# Binder design against an archaeal DUF192 protein

The target is a DUF192 domain-containing protein from a Candidatus Woesearchaeota archaeon.

Target sequence: MIFNKRTGKILSQKEKFCYGLFSQLKGLMFSKRKNLVFIFDRERNVSLHNWFVFFPIDVLFLDKEKRIIEIKIGLRPFEFYFAKKKAKYLVELGEQKSGLCQIGDILKW

Starting minibinder: GAVPEDDDDDDDLTEEEREARLIDEIGDLVALLAADFAKNGGSEEDKAAYKEAAEILKKFPDSPSARKALKEVEKVLQ

Modelled complex:
Amino acid sequence: MIFNKRTGKILSQKEKFCYGLFSQLKGLMFSKRKNLVFIFDRERNVSLHNWFVFFPIDVLFLDKEKRIIEIKIGLRPFEFYFAKKKAKYLVELGEQKSGLCQIGDILKW
Amino acid sequence: GAVPEDDDDDDDLTEEEREARLIDEIGDLVALLAADFAKNGGSEEDKAAYKEAAEILKKFPDSPSARKALKEVEKVLQ
């Protein structure tokens, strides 16, 4: 469960955690809409793709305190996105509920 | 999906260079997925997605991973 500390609203009821490079590269490929959390070993520059993802997604970029520092809304199938800021965590919202949060919000899970 | 990058690579790369690196990673994965699809089958929706993938992979002729992936994807589309 992922919730917004500021509002108490639930961003995600069920999500999958991706710790390895393969699961992170694959992401939502050939999947139905669901939410993923990527855990990096440290704050990293991140390159995104939506290859073989059949729906737009929202993406949240979090620093080491789980603070939202960057948001990409509506990454479309087969698009690329290159993060502007380094992130420790990345949340792929296949369910597209980024409207429940804003830059600076802290997430909990 | 996402690829975390090494710290020493990020300051001097153009978006075009970052795109090419990402295609190298995606291409290896796509080659594996396409080979599995060709052997075991899959949905018509997935097959149509490989058609779109082929068109994009053709834009990266200098990537060995993209060339390998395109070869496997073409088997899917036959």

All structures and outcomes here come from computer predictions of the interface, and none is a laboratory measurement.

## The second helix and the N-terminus

Problem: What do Tyr50Glu and Leu57Gln, both in the binder's second helix, do to the starting design?

Solution: Predicted affinity decreases sharply. Tyr50 rests against target Phe30 and Phe52, and Leu57 against target Trp51, but neither replacement holds a steady contact. Polar side chains probably cover these aromatic rings poorly.

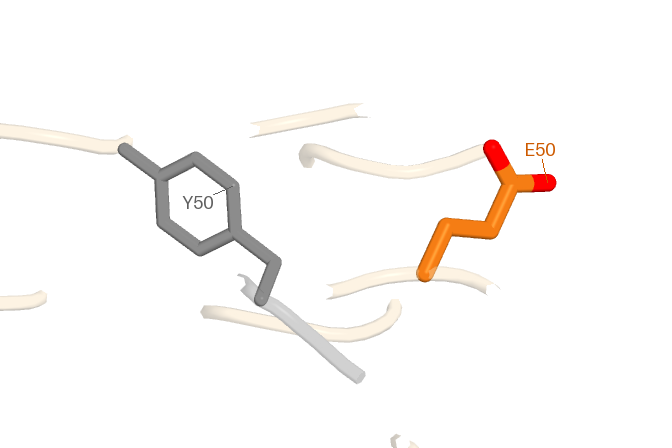
Tyr50Glu, with no target residue near enough to draw; in close-ups, old side chains are gray, new ones orange and target residues blue. Here and below, any dashes link polar atoms that lie close in one sampled model; the text goes by what most predictions agree on, which may be fewer bonds.

Problem: How does Gly1Phe, at the tip of the binder's N-terminal strand, compare with the start?

Solution: It is a far poorer predicted binder. The backbone of Gly1 hydrogen-bonds to target His49 and Glu92, whereas with phenylalanine the binder cannot be placed reliably. The site may lack room for a ring.

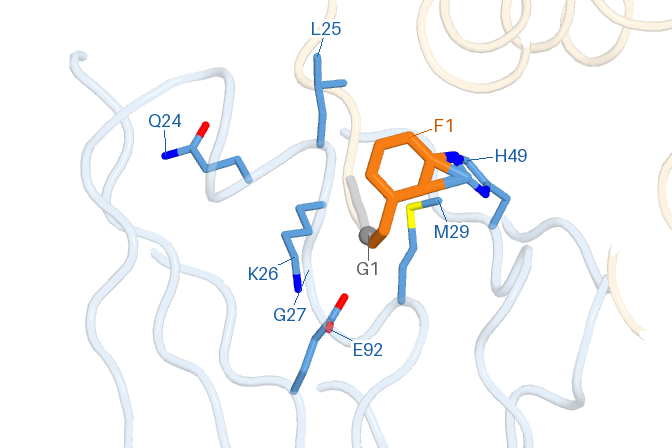
Gly1Phe with target Gln24, Leu25, His49 and Glu92.

Problem: What follows from Ala49Gly in the second helix together with Pro61Glu in a loop?

Solution: Predicted affinity stays about level, so the start remains the current lead. Ala49 contacts target Phe52 and Phe54, while glycine only grazes Phe30 and Phe54. Position 61 has no lasting contact either way.

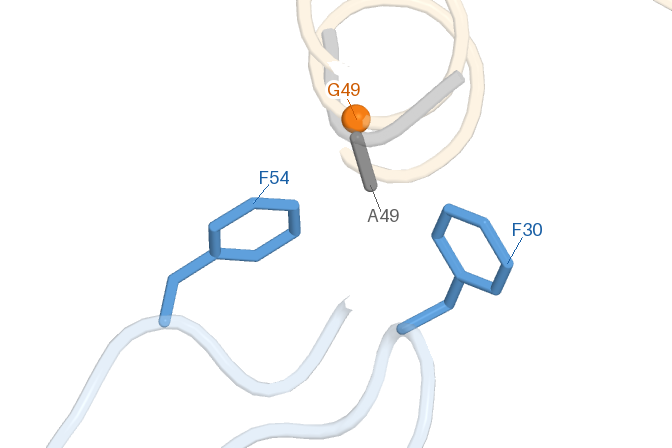
Ala49Gly with target Phe30 and Phe54.

## The first helix, strand and connecting loop

Problem: How does the candidate with Ile26Leu, in the first helix, fare?

Solution: The modelled interaction gets stronger, and this becomes the current lead. Both side chains meet target His49, Trp51 and Phe80, so leucine's shape may simply fit better. Elsewhere, binder Ala2 reaches target Leu48, and binder Arg18 gains a hydrogen bond to the backbone of target Val46.

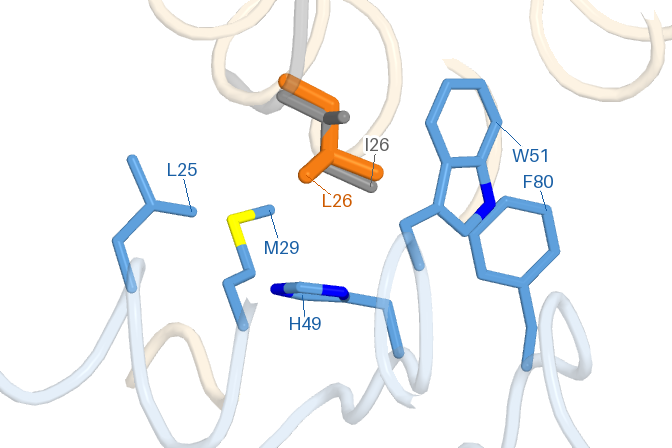
Ile26Leu with target His49, Trp51 and Phe80.

Problem: Does Asp11Glu, in the binder's acidic loop, alter the prediction?

Solution: Predicted binding is essentially unchanged, and the current lead stays. Asp11 forms a salt bridge with target Lys86 that glutamate does not maintain, which suggests the bridge is dispensable.

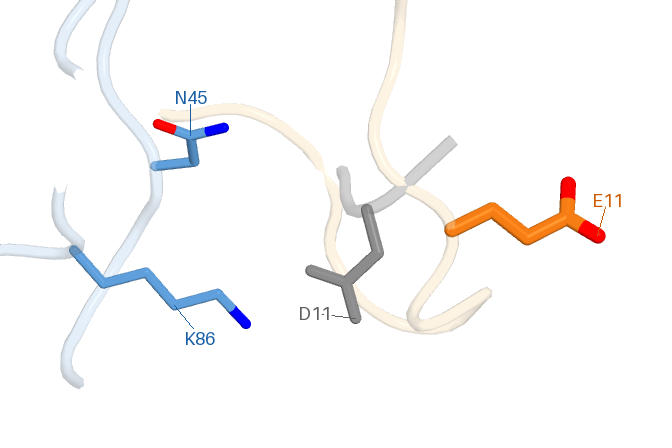
Asp11Glu with target Asn45 and Lys86.

Problem: What comes of pairing Glu19Ala in the first helix with Asp46Glu in the second?

Solution: The pair is predicted to boost binding and joins the current lead. Ala19 keeps the contact with target Phe82 but gives up Phe80, while position 46 still touches target Phe30. Removing a charge beside aromatic rings may help, as may glutamate's greater helix propensity, but the two effects cannot be separated.

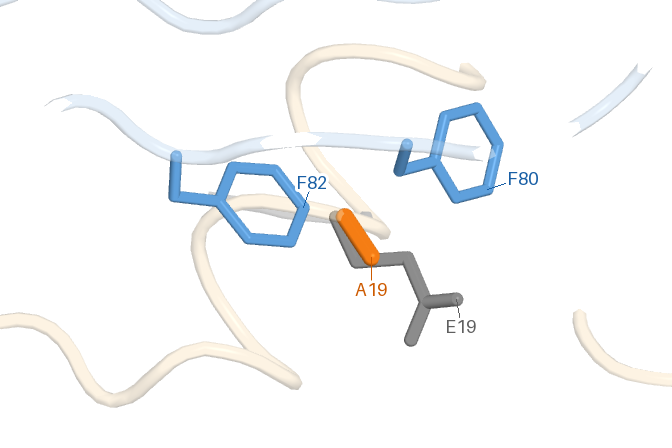
Glu19Ala with target Phe80 and Phe82.

Problem: How do Glu5Arg in the strand and Glu45Tyr in the second helix affect the current lead?

Solution: Predicted affinity decreases, and both are dropped. Arg5 keeps the hydrogen bonds to target Asn45 and Ser47, and Tyr45 still meets target Phe54, so the local contacts offer no explanation. Binder Arg18 does lose hydrogen bonds to target Asn45, Val46 and Ala83, though that need not be the cause.

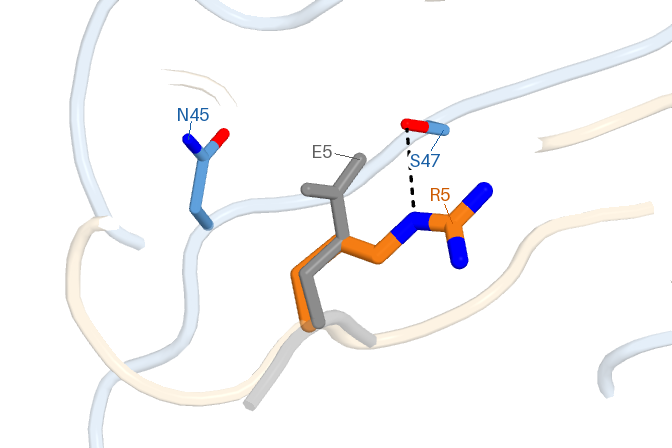
Glu5Arg with target Asn45 and Ser47.

Problem: What happens with Glu5Met, Asp7Lys, Arg18Val and Ala19Ser, spanning the strand, loop and first helix?

Solution: The modelled interaction gets weaker. Met5 loses the hydrogen bond to target Ser47, and Lys7 cannot sustain the salt bridge to target Arg42. Val18 still touches target Phe82 but lacks arginine's hydrogen bonds, and Ser19 only brushes that ring. These losses may add up.

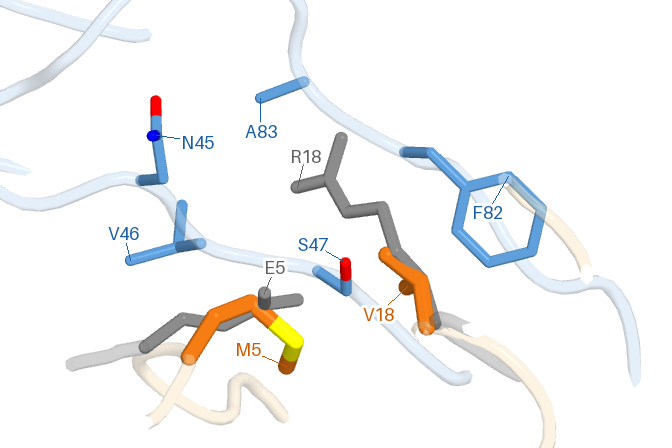
Arg18Val and Glu5Met with target Asn45, Val46, Ser47, Phe82 and Ala83.

Problem: What is the effect of Ala2Thr in the strand plus Leu22Ala in the first helix?

Solution: Together they are predicted to diminish binding. Thr2 loses target Leu48 and the backbone bond to Leu25, while Ala22 retains target Phe80 but not Ser47 or His49. Binder Pro4 also leaves target Leu21, Phe40 and Arg44. A displaced strand or a gap under the helix could be responsible.

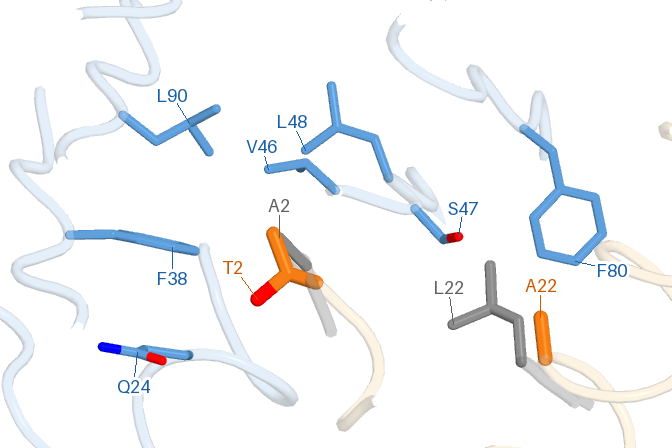
Ala2Thr and Leu22Ala with target Gln24, Phe38, Ser47, Leu48 and Phe80.

Problem: Where do Asp10Tyr in the loop and Leu33Asn in the first helix leave the design?

Solution: Predicted affinity is about the same, and neither is kept. Position 10 still lies against target Asn45, and position 33 against target Phe30. Binder Arg18 again loses its hydrogen bonds, so they appear not to be essential.

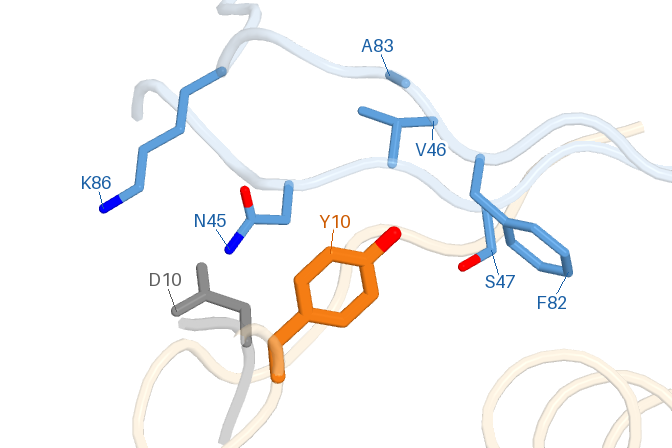
Asp10Tyr with target Asn45, Phe82 and Lys86.

Problem: What if two glutamates become hydrophobic, through Glu5Ile and Glu46Leu?

Solution: The modelled interaction holds steady, leaving the current lead in place. Ile5 loses the hydrogen bond to target Ser47 but keeps the backbone pairing with Asn45, which needs no particular side chain. Leu46 meets target Phe30 as glutamate does.

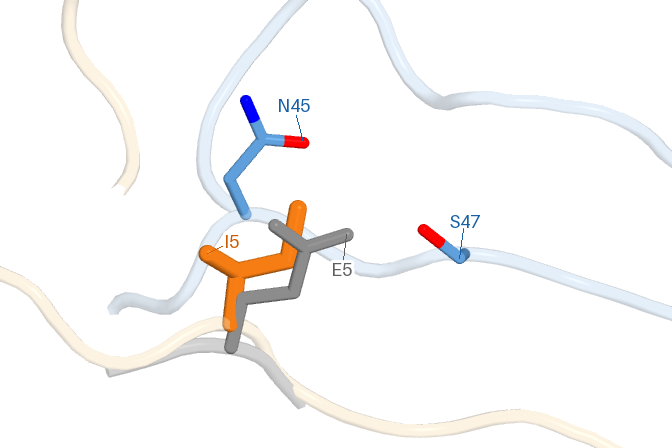
Glu5Ile with target Asn45 and Ser47.

## The helices and the aromatic surface

Problem: How does a candidate carrying Asp7Glu, Leu22Trp, Glu46Trp and Ala49Phe compare?

Solution: It is a much poorer predicted binder. Glu7 keeps the bridge to target Arg42, and Phe49 retains target Phe52, Phe54 and Phe78. Trp22 adds target Leu25, Leu48 and Phe82, and Trp46 adds Phe54. However, binder Ala2 loses its backbone bond to target Leu25. The bulky rings may disturb the fit despite touching more residues.

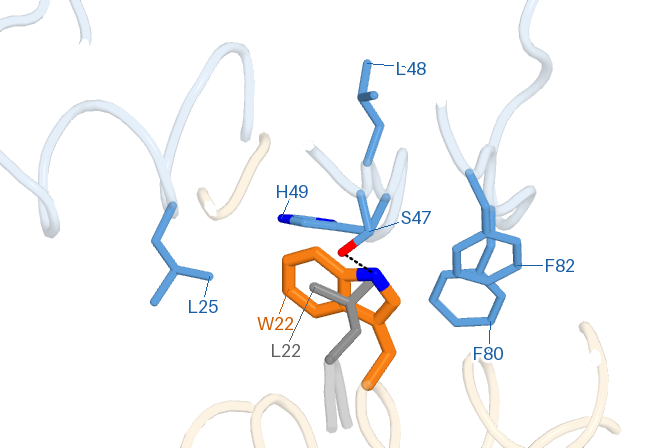
Leu22Trp with target Leu25, Ser47, Leu48, His49, Phe80 and Phe82.

Problem: What does Ala49Gly do on its own?

Solution: Predicted affinity hardly moves, and the change is not adopted. Alanine contacts target Phe52, Phe54 and Phe78, which glycine scarcely reaches. Its methyl group seems to contribute little.

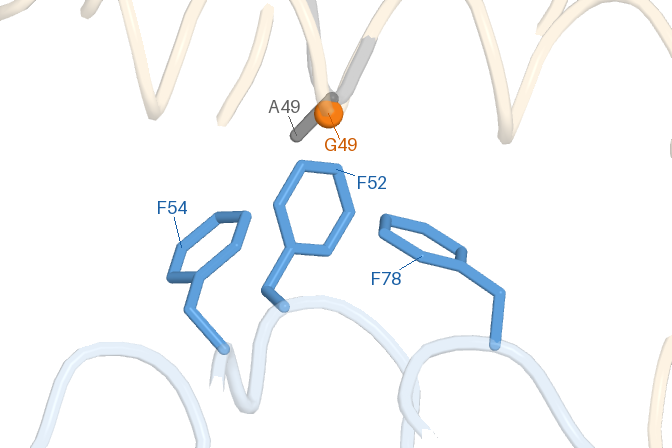
Ala49Gly with target Phe52, Phe54 and Phe78.

Problem: How does the first helix respond to Leu26Asn?

Solution: The modelled interaction gets much weaker. Asparagine still touches target His49 and Trp51, even hydrogen-bonding to the histidine, but loses target Leu25 and Phe80. One polar bond apparently cannot replace leucine's hydrophobic packing.

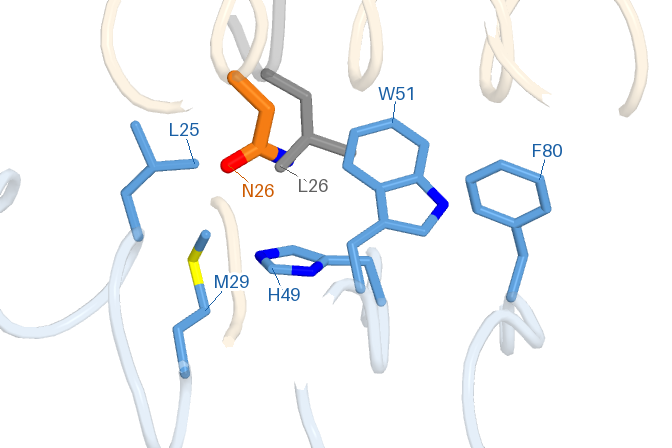
Leu26Asn with target Leu25, His49, Trp51 and Phe80.

Problem: What about Leu26Ala, combined with Ile56Phe in the second helix?

Solution: Predicted affinity decreases steeply. Of leucine's four target partners, Ala26 keeps only Trp51. Phe56 adds target Phe52 to its contacts with Trp51 and Phe78. The asparagine result makes losing Leu26 the likelier cause, although Phe56 is not tested alone.

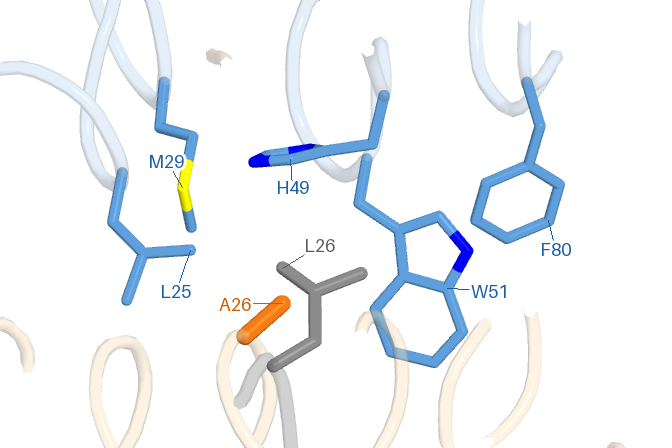
Leu26Ala with target Leu25, His49, Trp51 and Phe80.

Problem: What results from Glu5Ala in the strand and Glu25Ala in the first helix?

Solution: The candidate is a comparable predicted binder, and the current lead stands. Ala5 loses the bond to target Ser47, but its backbone still pairs with Asn45 and also bonds to Arg44. Ala25 stays against target Leu25. Neither carboxylate looks necessary.

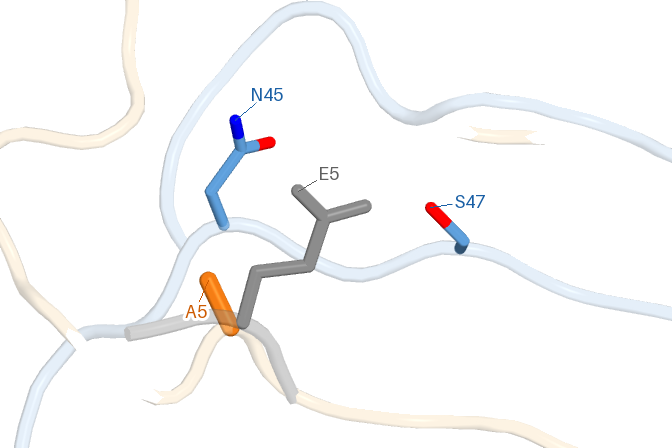
Glu5Ala with target Asn45 and Ser47.

Problem: How do Leu22Ile, Glu46Asp, Tyr50Arg and Ala53Asn act together across the helices?

Solution: They are predicted to diminish binding greatly. Ile22 loses target Ser47, Asp46 leaves target Phe30, Arg50 leaves target Phe52, and Asn53 trades target Trp51 for Phe54. As with Tyr50Glu, a charge replaces a ring on an aromatic surface, but no single change can be blamed.

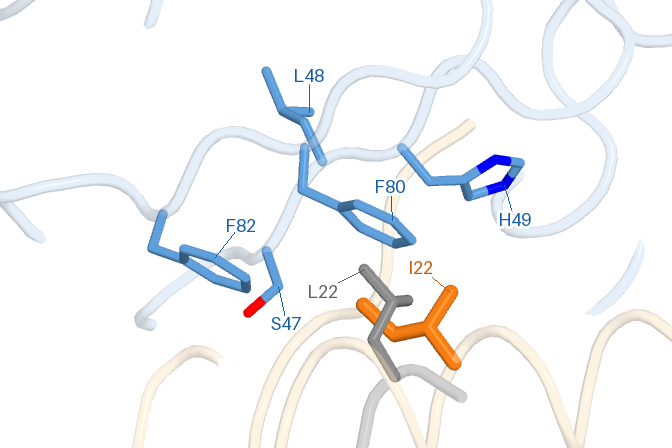
Leu22Ile with target Ser47, His49 and Phe80.

Problem: What do Glu25Pro in the first helix and Glu45Arg, Ala49Gly and Glu52Lys in the second do?

Solution: Predicted affinity increases, and all four are carried forward. Pro25, Arg45 and Lys52 keep their respective target partners, Leu25, Phe54 and Phe78. Gly49 only skims the nearby rings, and binder Ile56 gains target Phe80. These contacts do not clearly explain the gain. Cations often pair well with aromatic rings, and the acidic binder sheds negative charge, so either might contribute.

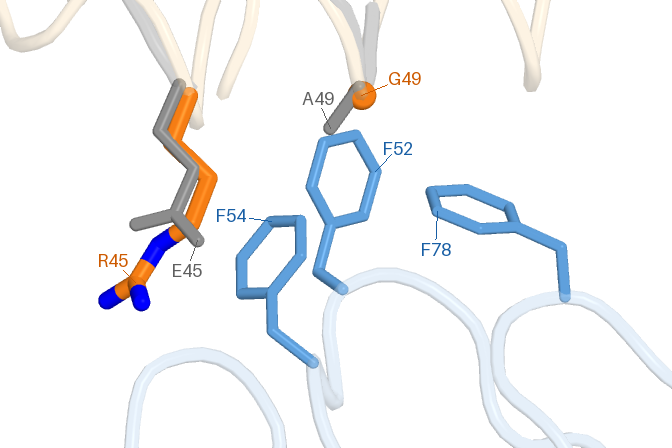
Ala49Gly and Glu45Arg with target Phe52, Phe54 and Phe78.

## What the target wants

The best design carries Glu19Ala, Glu25Pro, Ile26Leu, Glu45Arg, Asp46Glu, Ala49Gly and Glu52Lys. It is a far better predicted binder than the start, with a confidently modelled interface.

Final sequence: GAVPEDDDDDDDLTEEERAARLIDPLGDLVALLAADFAKNGGSEREKAGYKKAAEILKKFPDSPSARKALKEVEKVLQ

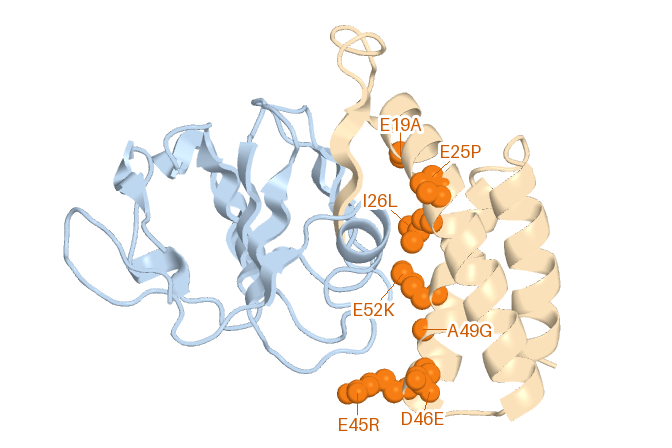
The final complex, with the target pale blue, the binder pale orange and side chains that differ from the start as orange spheres.

The predictions favor an N-terminal strand that bonds through its backbone to target Gln24, Leu25, Asn45, Ser47 and His49. Binder Gly1 is best left small, as is probably Ala2, while position 5 tolerates glutamate, isoleucine or alanine.

On the first helix, they favor leucine at binder position 26, against target His49 and Trp51. Leucine also looks safest at 22, although its replacements all come with other changes. On the second helix, grouped changes suggest keeping Tyr50, Ala53 and Leu57 over target Trp51 and Phe52. The best design also has fewer acidic side chains beside the target's phenylalanines, with Ala19, Arg45 and Lys52.

The predictions argue against a bulky residue at position 1, a small or polar one at 26, polar replacements on the second helix's hydrophobic face, and several large rings added at once.